Mutating a minibinder against a DUF6950 domain-containing protein

One arginine stands out at the binding site of this target, a DUF6950 domain-containing protein. It sits in a loop just past a short helix and supplies the site's only positive charge. No affinities were measured for the 67-residue minibinder followed here, so every structure and outcome is a computed prediction.

Target sequence: MTPLYAEVNRWLATDHRWGVADCITLPADWVLRMTGADPAEDIRLTYGSAGEAQLAWRFFTDPLGCVAPRMDRCGLRVTTGPVAGDVGLLLISDGGPPMPHGALCLGGKWAVKTQASGVLAVDRPKIIAAWEVGYCAD

Starting binder: MIRKFINVATNEVVELDDDDLTAEPEPSVYLVDGELLALVTFVDKDGNEYVEVKDSDGHYKVYEKVR

Structure prediction before any mutation:
């Protein structure tokens, strides 16, 4: 079982919980696992709802301002051609107007942890930004 | 921290200390200049409702909470 497949299985087996296992923290778990650096180090456990994530971190109105500096501190480079194992910020509709979500690139589709719909595999989403993780499938 | 908000009832831009506000746990749907957006509603102690303004939005927009 590849590390990437194992990560998707971990997301599928994990209940959504803001601040612990959500669209922000789960992609950060993957970055931490692959690189040893945690882009969500100062964010985890600081919020318990979408509203609190916005209040604390402005994630929904300024997702790039929240995420990009943290990715940079972890040494992750921006990419416009994301590949399997890279992470990104996407605009995702989960029963309503689209909202920013962190996501994991699977190569053809993106895995996204949602509050209402579990783990989605999304084809050709609108991408706000993506970062190279350096995942190697061997 | 002082941030910019729009009062939903008046559509006035105000600066408020976010320590004085409570965020509703789930986003609501707003009609904003003809577009539907999911936005977090903030509430003060008097029950006034606000949404946060992005710094890059230099234009006044009309916000209407949709139910």
């Amino acid at each position: 079982m590849t590390p990437l497949y194992a990560e998707v299985n971990r997301w599928l087996a994990t209940d959504h919980r803001w601040g612990v296992a959500d669209c922000i923290t789960l992609p950060a778990d993957w970055v931490l696992r692959m690189t040893g650096a945690d882009p969500a180090e100062d964010i985890r456990l600081t919020y318990g709802s979408a509203g609190e994530a916005q209040l604390a971190w402005r994630f929904f109105t300024d997702p790039l301002g929240c995420v990009a500096p943290r990715m940079d501190r972890c040494g992750l480079r921006v990419t416009t051609g994301p590949v399997a194992g890279d992470v990104g910020l996407l605009l995702i509709s989960d029963g309503g107007p689209p909202m920013p979500h962190g996501a994991l690139c699977l190569g053809g589709k993106w895995a996204v942890k949602t509050q209402a719909s579990g783990v989605l595999a999304v084809d050709r989403p609108k991408i706000i930004a993506a970062w190279e993780v350096g995942y190697c499938a061997d | 921290m002082i941030r910019k908000f729009i009062n939903v009832a008046t559509n006035e831009v105000v600066e408020l200390d976010d320590d004085d506000l409570t965020a509703e746990p789930e986003p609501s749907v707003y009609l904003v200049d003809g577009e539907l957006l999911a936005l977090v509603t903030f509430v003060d102690k008097d029950g006034n409702e606000y949404v946060e303004v992005k710094d890059s939005d230099g234009h006044y927009k009309v916000y209407e909470k949709v139910r």

In the starting model that arginine, target R58, met binder R3 and E52. The target helix from A50 to L55 faced binder loop residues and F42, while target P97 and M99 formed a nonpolar patch nearby. A script chose the mutations, applying each set to the best sequence so far, called the working design.

1. The first design carried P25→D, in a binder loop where the proline's backbone hydrogen-bonded to the backbones of target A50 and G51. Once it was introduced, the binder was predicted to be far weaker. No reliable bound structure emerged. Aspartate may have loosened a loop that proline held in shape, while also bringing a charge close to the helix.

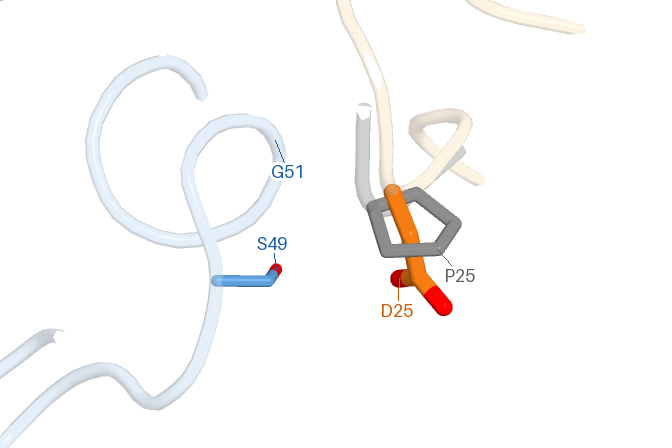
P25→D near target S49 and G51, with the old side chain in gray, the new one in orange and target residues in blue. Only one of the repeated predictions is pictured each time, with dashes for its possible hydrogen bonds; a bond that most other predictions lack is treated as absent in the text.

2. E26→Y/A38→V changed a loop glutamate that hydrogen-bonded to target Q115 and a strand alanine resting against target P97 and M99. When the pair entered the working design, predicted binding declined sharply. The binder's placement became uncertain. A lost hydrogen bond or crowding by the branched valine could have been responsible, but the two effects were not separated.

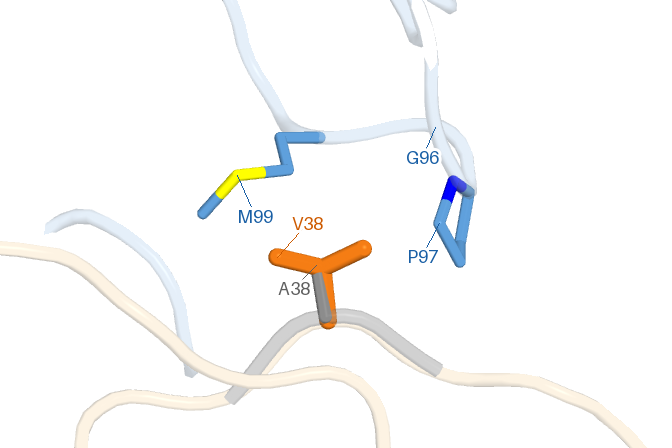
A38→V, overlaid on the earlier pose, with target G96, P97 and M99.

3. L21→P/D55→H altered two binder loop positions: L21 grazed target L55, and D55 had no consistent partner on the target. With these mutations, the modelled binder held the target much less firmly. It had no clear docking position, and the sparse original contacts did not explain so large a loss.

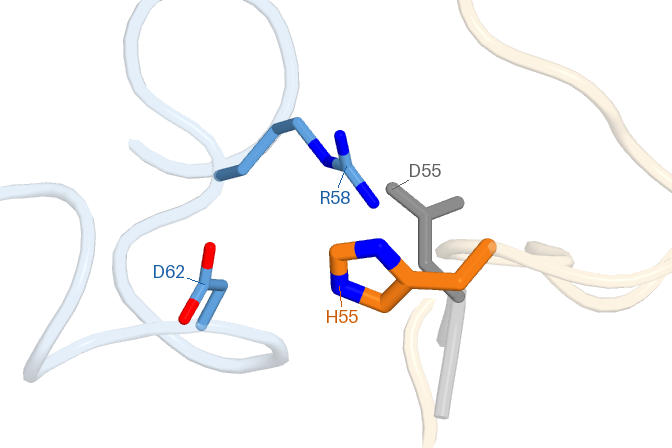
D55→H, overlaid on the earlier pose, with target R58 and D62.

4. P25→L/P27→L replaced two loop prolines, the first bonded through its backbone to target A50 and G51, the second lying against target A50 and M99. The binder was now expected to bind far less readily. No dependable complex was found. Removing both rings plausibly made the loop more flexible, although the leucines may also have been too bulky.

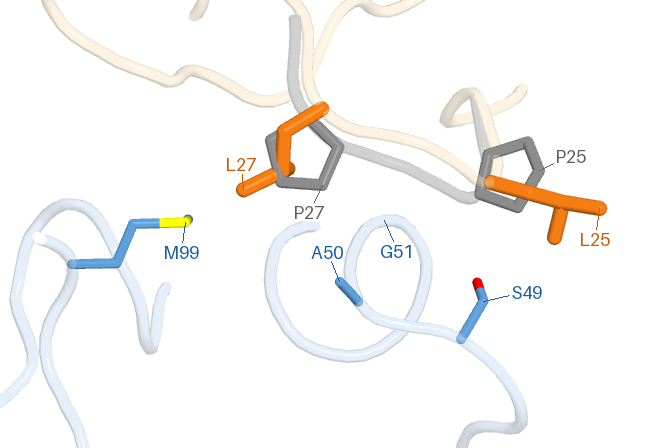
P25→L/P27→L, overlaid on the earlier pose, with target S49, A50, G51 and M99.

5. L21→H changed only the loop leucine that brushed target L55. Taken on its own, it appeared to strongly disfavor binding in the prediction. The interface could not be placed with confidence. Since both designs lacking L21 fared badly, this leucine may have supported the binder's own loop, a role that target contacts would not reveal.

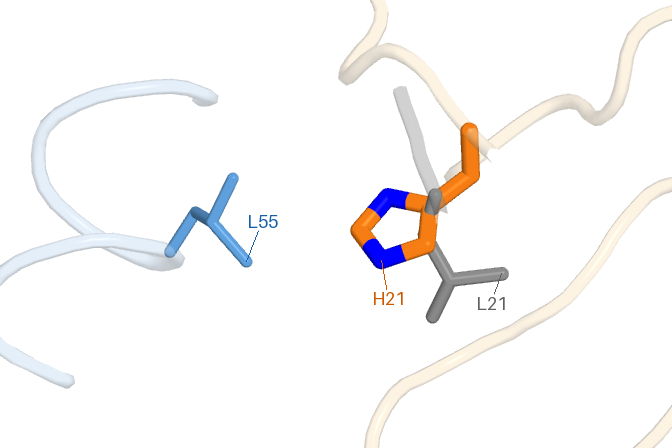
L21→H beside target L55.

6. Consider A38→E/E52→S, on two binder strands. A38 touched target P97 and M99, while binder E52 hydrogen-bonded to target Q54 and formed a salt bridge with target R58. The pair badly hurt predicted binding and left no trustworthy pose. Either change could have done it, since one put a charge against a nonpolar patch and the other removed the arginine's acidic partner.

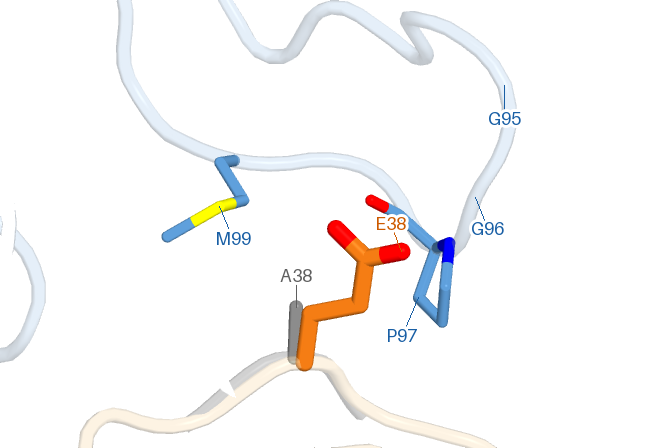
A38→E, overlaid on the earlier pose, with target G95, G96, P97 and M99.

7. V40→Q/E52→K replaced a loop valine nestled against target G51 and Q54, along with the glutamate that engaged target Q54 and R58. Once both were in, the design became a much weaker binder by computation. Its contacts could not be read reliably. Lysine probably repelled the arginine, and glutamine may have been too long and polar for the valine's place.

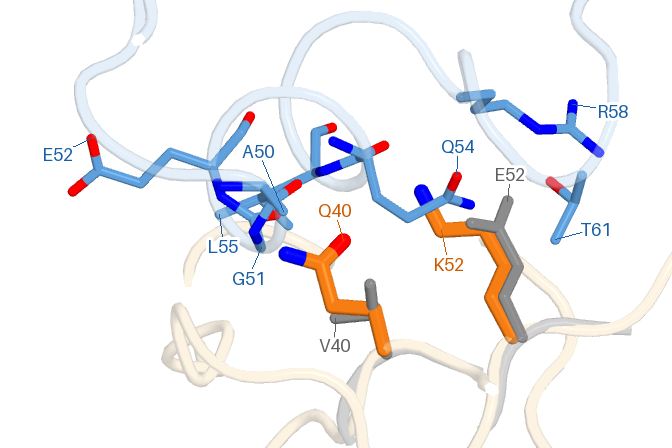
V40→Q/E52→K, overlaid on the earlier pose, with target residues including G51, Q54, L55 and R58.

8. In E52→Q/K54→R, the binder's salt-bridge partner for target R58 became a neutral amide, and a loop lysine with no lasting target contact became arginine. When these were introduced, modelled binding fell steeply. No convincing arrangement remained. Glutamine can still hydrogen-bond, which suggested that the negative charge mattered, though K54→R could have contributed.

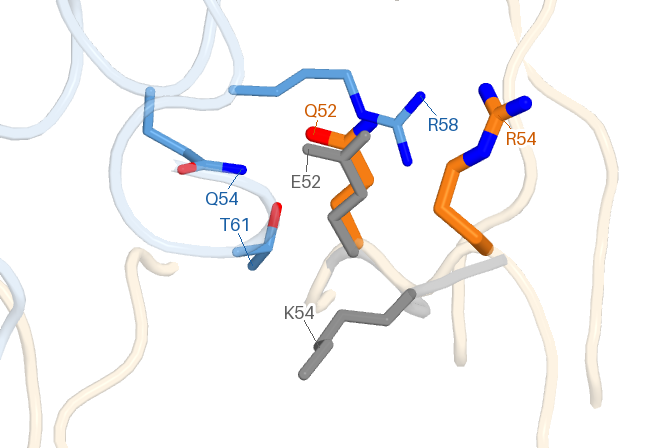
E52→Q/K54→R, overlaid on the earlier pose, with target Q54, R58 and T61.

9. A23→L/E52→V enlarged a loop alanine lying against target G51 and made the partner of target Q54 and R58 nonpolar. With this pair, the binder's predicted grip was far less firm. The model gave no clear pose. Valine's side chain could make neither of the glutamate's polar bonds, and leucine may not have fitted where alanine approached the helix so closely.

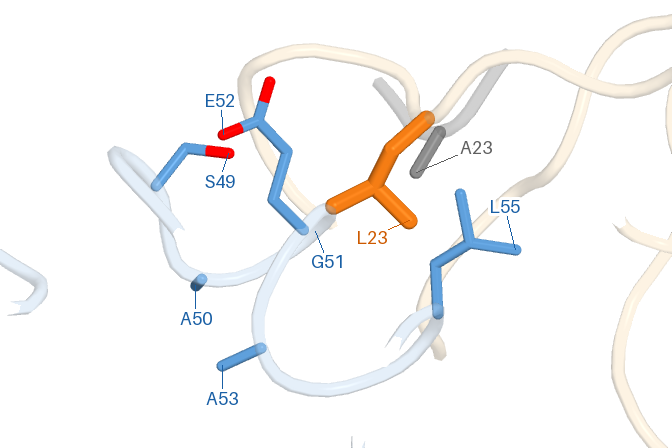
A23→L, overlaid on the earlier pose, with target residues including A50, G51 and L55.

10. A9→K/K54→P changed two binder loop residues, neither in regular contact with the target. The binder was now predicted to bind more readily, and this became the working design. K9 still had no steady partner, while P54 lightly brushed target T61. Proline may have stiffened the chain near binder E52, but the contacts explained little and neither mutation was tested alone.

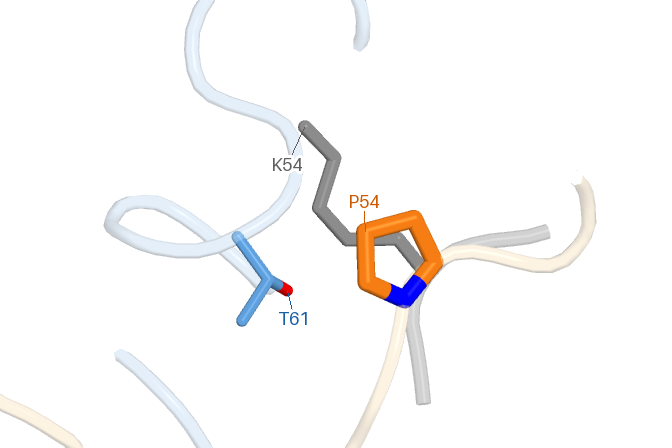
K54→P beside target T61.

11. R3→E/P25→T reversed the charge of a first-strand arginine lying against target R58, and replaced the proline bonded to target A50 and G51. Taken together, they appeared to heavily disfavor computed binding. There was no credible pose to inspect. Glutamate might have seemed a natural partner for R58, but any benefit was evidently outweighed, perhaps by the loss of the proline or of the arginine's packing.

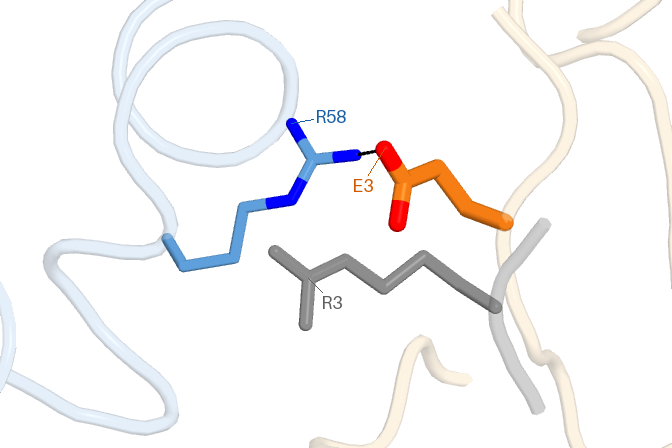
R3→E beside target R58.

12. Next came R3→T/A38→Y, which shortened the binder's neighbor of target R58 and put an aromatic ring where alanine met target P97 and M99. It greatly hurt predicted binding. The bound geometry was left unresolved. Threonine probably could not reach as far as arginine, and tyrosine may have crowded the patch.

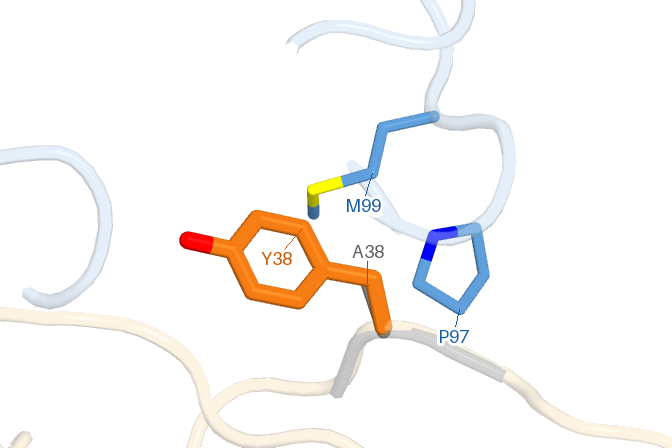
A38→Y, overlaid on the earlier pose, with target P97 and M99.

13. P25→A put a small, neutral residue at the loop position that hydrogen-bonded to target A50 and G51. Once it was introduced, the binder became weaker in the prediction, and the mutation was dropped. The backbone bonds survived, and binder L36 gained contact with target P97. Proline's advantage therefore seemed to lie in its ring, which likely shaped the loop in advance for those bonds.

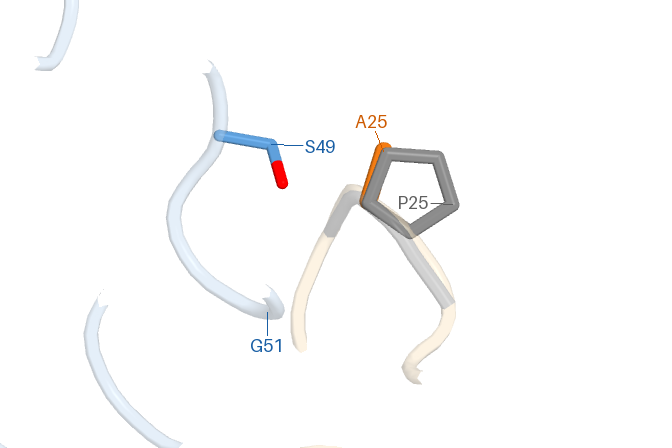
P25→A near target S49 and G51.

14. F42→L trimmed a binder strand residue whose ring leaned on target Q54 and L55. When it entered the working design, predicted binding improved, and it was kept. L42 still touched L55 but no longer pressed against Q54. The smaller side chain may have fitted the target leucine better or left the polar glutamine more room, so a lost contact need not be a cost.

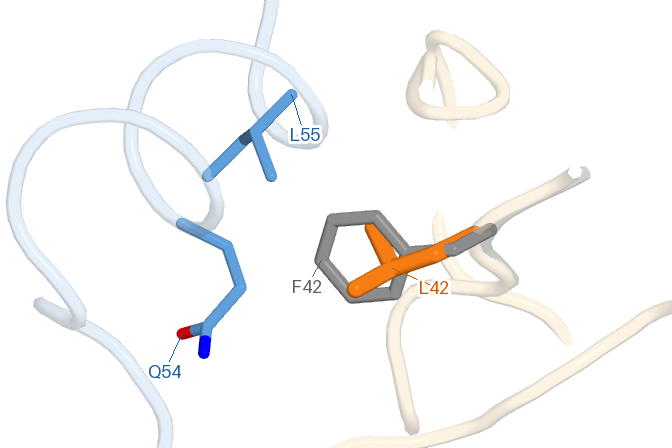
F42→L beside target Q54 and L55.

15. P25→S/V40→H changed two binder loop residues facing the helix: the proline bonded to target A50 and G51, and the valine touching target G51 and Q54. With both, the binder was expected to hold the target far less firmly. No well-defined complex resulted. Even alanine had been costly in place of P25, and histidine may have added crowding near the target glycine.

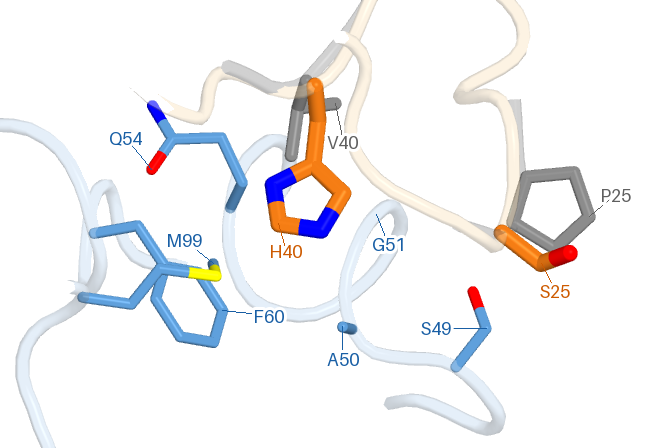
P25→S/V40→H with target residues including A50, G51, Q54 and F60.

16. L31→E/L37→M altered two strand leucines, of which L31 made no persistent target contact and L37 only skimmed target P97. The modelled binder now bound more readily, and both mutations were carried forward. E31 still had no steady partner and M37 still only skimmed P97, so the contacts did not account for the gain or show which mutation produced it.

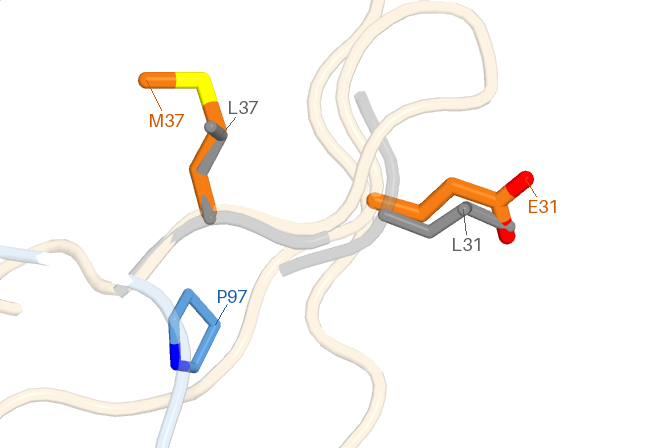
L31→E/L37→M with target P97.

17. A38→Y/L42→I changed the strand alanine against target P97 and M99 and the strand leucine against target L55. Taken as a pair, they appeared to disfavor predicted binding and were not kept. Y38 reached target G96 as well as P97 and M99, and I42 stayed on L55. Binder R3 gained packing against target L55, while binder V29 lost its contact with P97. Tyrosine may have displaced that valine, though isoleucine's different branching could also have mattered.

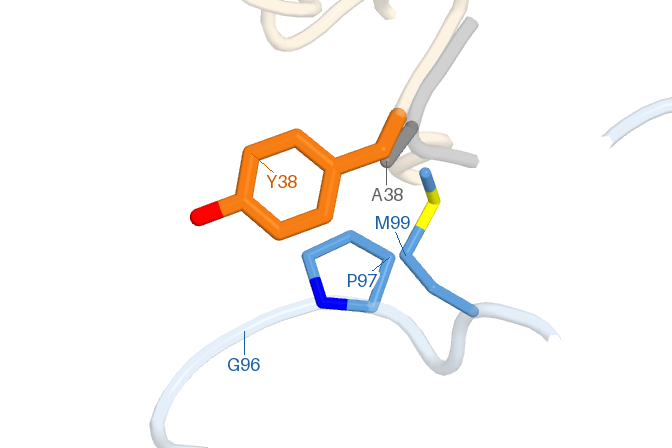
A38→Y with target G96, P97 and M99.

18. Now take R3→K/M37→L. Binder R3 lay against target R58 and hydrogen-bonded to the backbone of target L55, while M37 made glancing contact with target P97. The pair severely hurt computed binding, leaving no reliable pose. Leucine had been tolerated at position 37 earlier, though never alongside E31, so suspicion fell mainly on lysine, which keeps arginine's charge but lacks its flat, hydrogen-bonding guanidinium group.

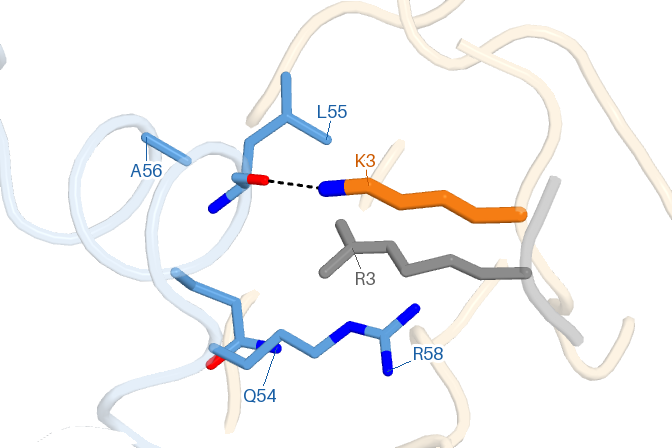
R3→K with target Q54, L55, A56 and R58.

The best overall was design 16, which carried A9→K/L31→E/L37→M/F42→L/K54→P and was predicted to bind far better than the start, with a confidently modelled interface.

Final binder: MIRKFINVKTNEVVELDDDDLTAEPEPSVYEVDGELMALVTLVDKDGNEYVEVPDSDGHYKVYEKVR

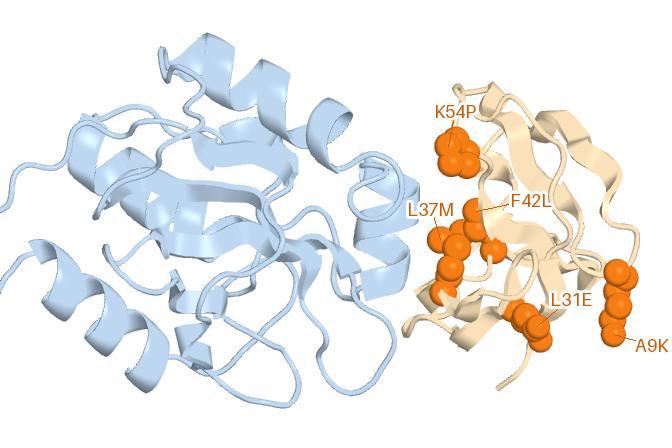
The whole final complex, with the target in pale blue, the binder in pale orange and side chains that differ from the start as orange spheres.

For this target, the predictions favor a stiff binder loop at the start of the helix. P25 offers its backbone to target A50 and G51, E26 hydrogen-bonds to target Q115, and P27 lies against target A50 and M99. Compact nonpolar side chains fill the close approaches, with binder A23 and V40 over target G51, and V29 and A38 at target P97. Against target L55, leucine is preferred to phenylalanine at binder position 42, the only gain traced to a single mutation. K9 with P54, and E31 with M37, are favored as pairs for reasons that remain unclear.

Around target R58, the models favor glutamate at binder position 52, which also bonds to target Q54, and arginine at position 3, which reaches the backbone of target L55 despite the like charge nearby. They argue most directly against replacing binder P25, and against histidine in place of the lightly contacting L21. On the weaker evidence of paired mutations, they also advise against enlarging binder A23, A38 or V40, removing the charge of binder E52, or trading away R3, even for lysine.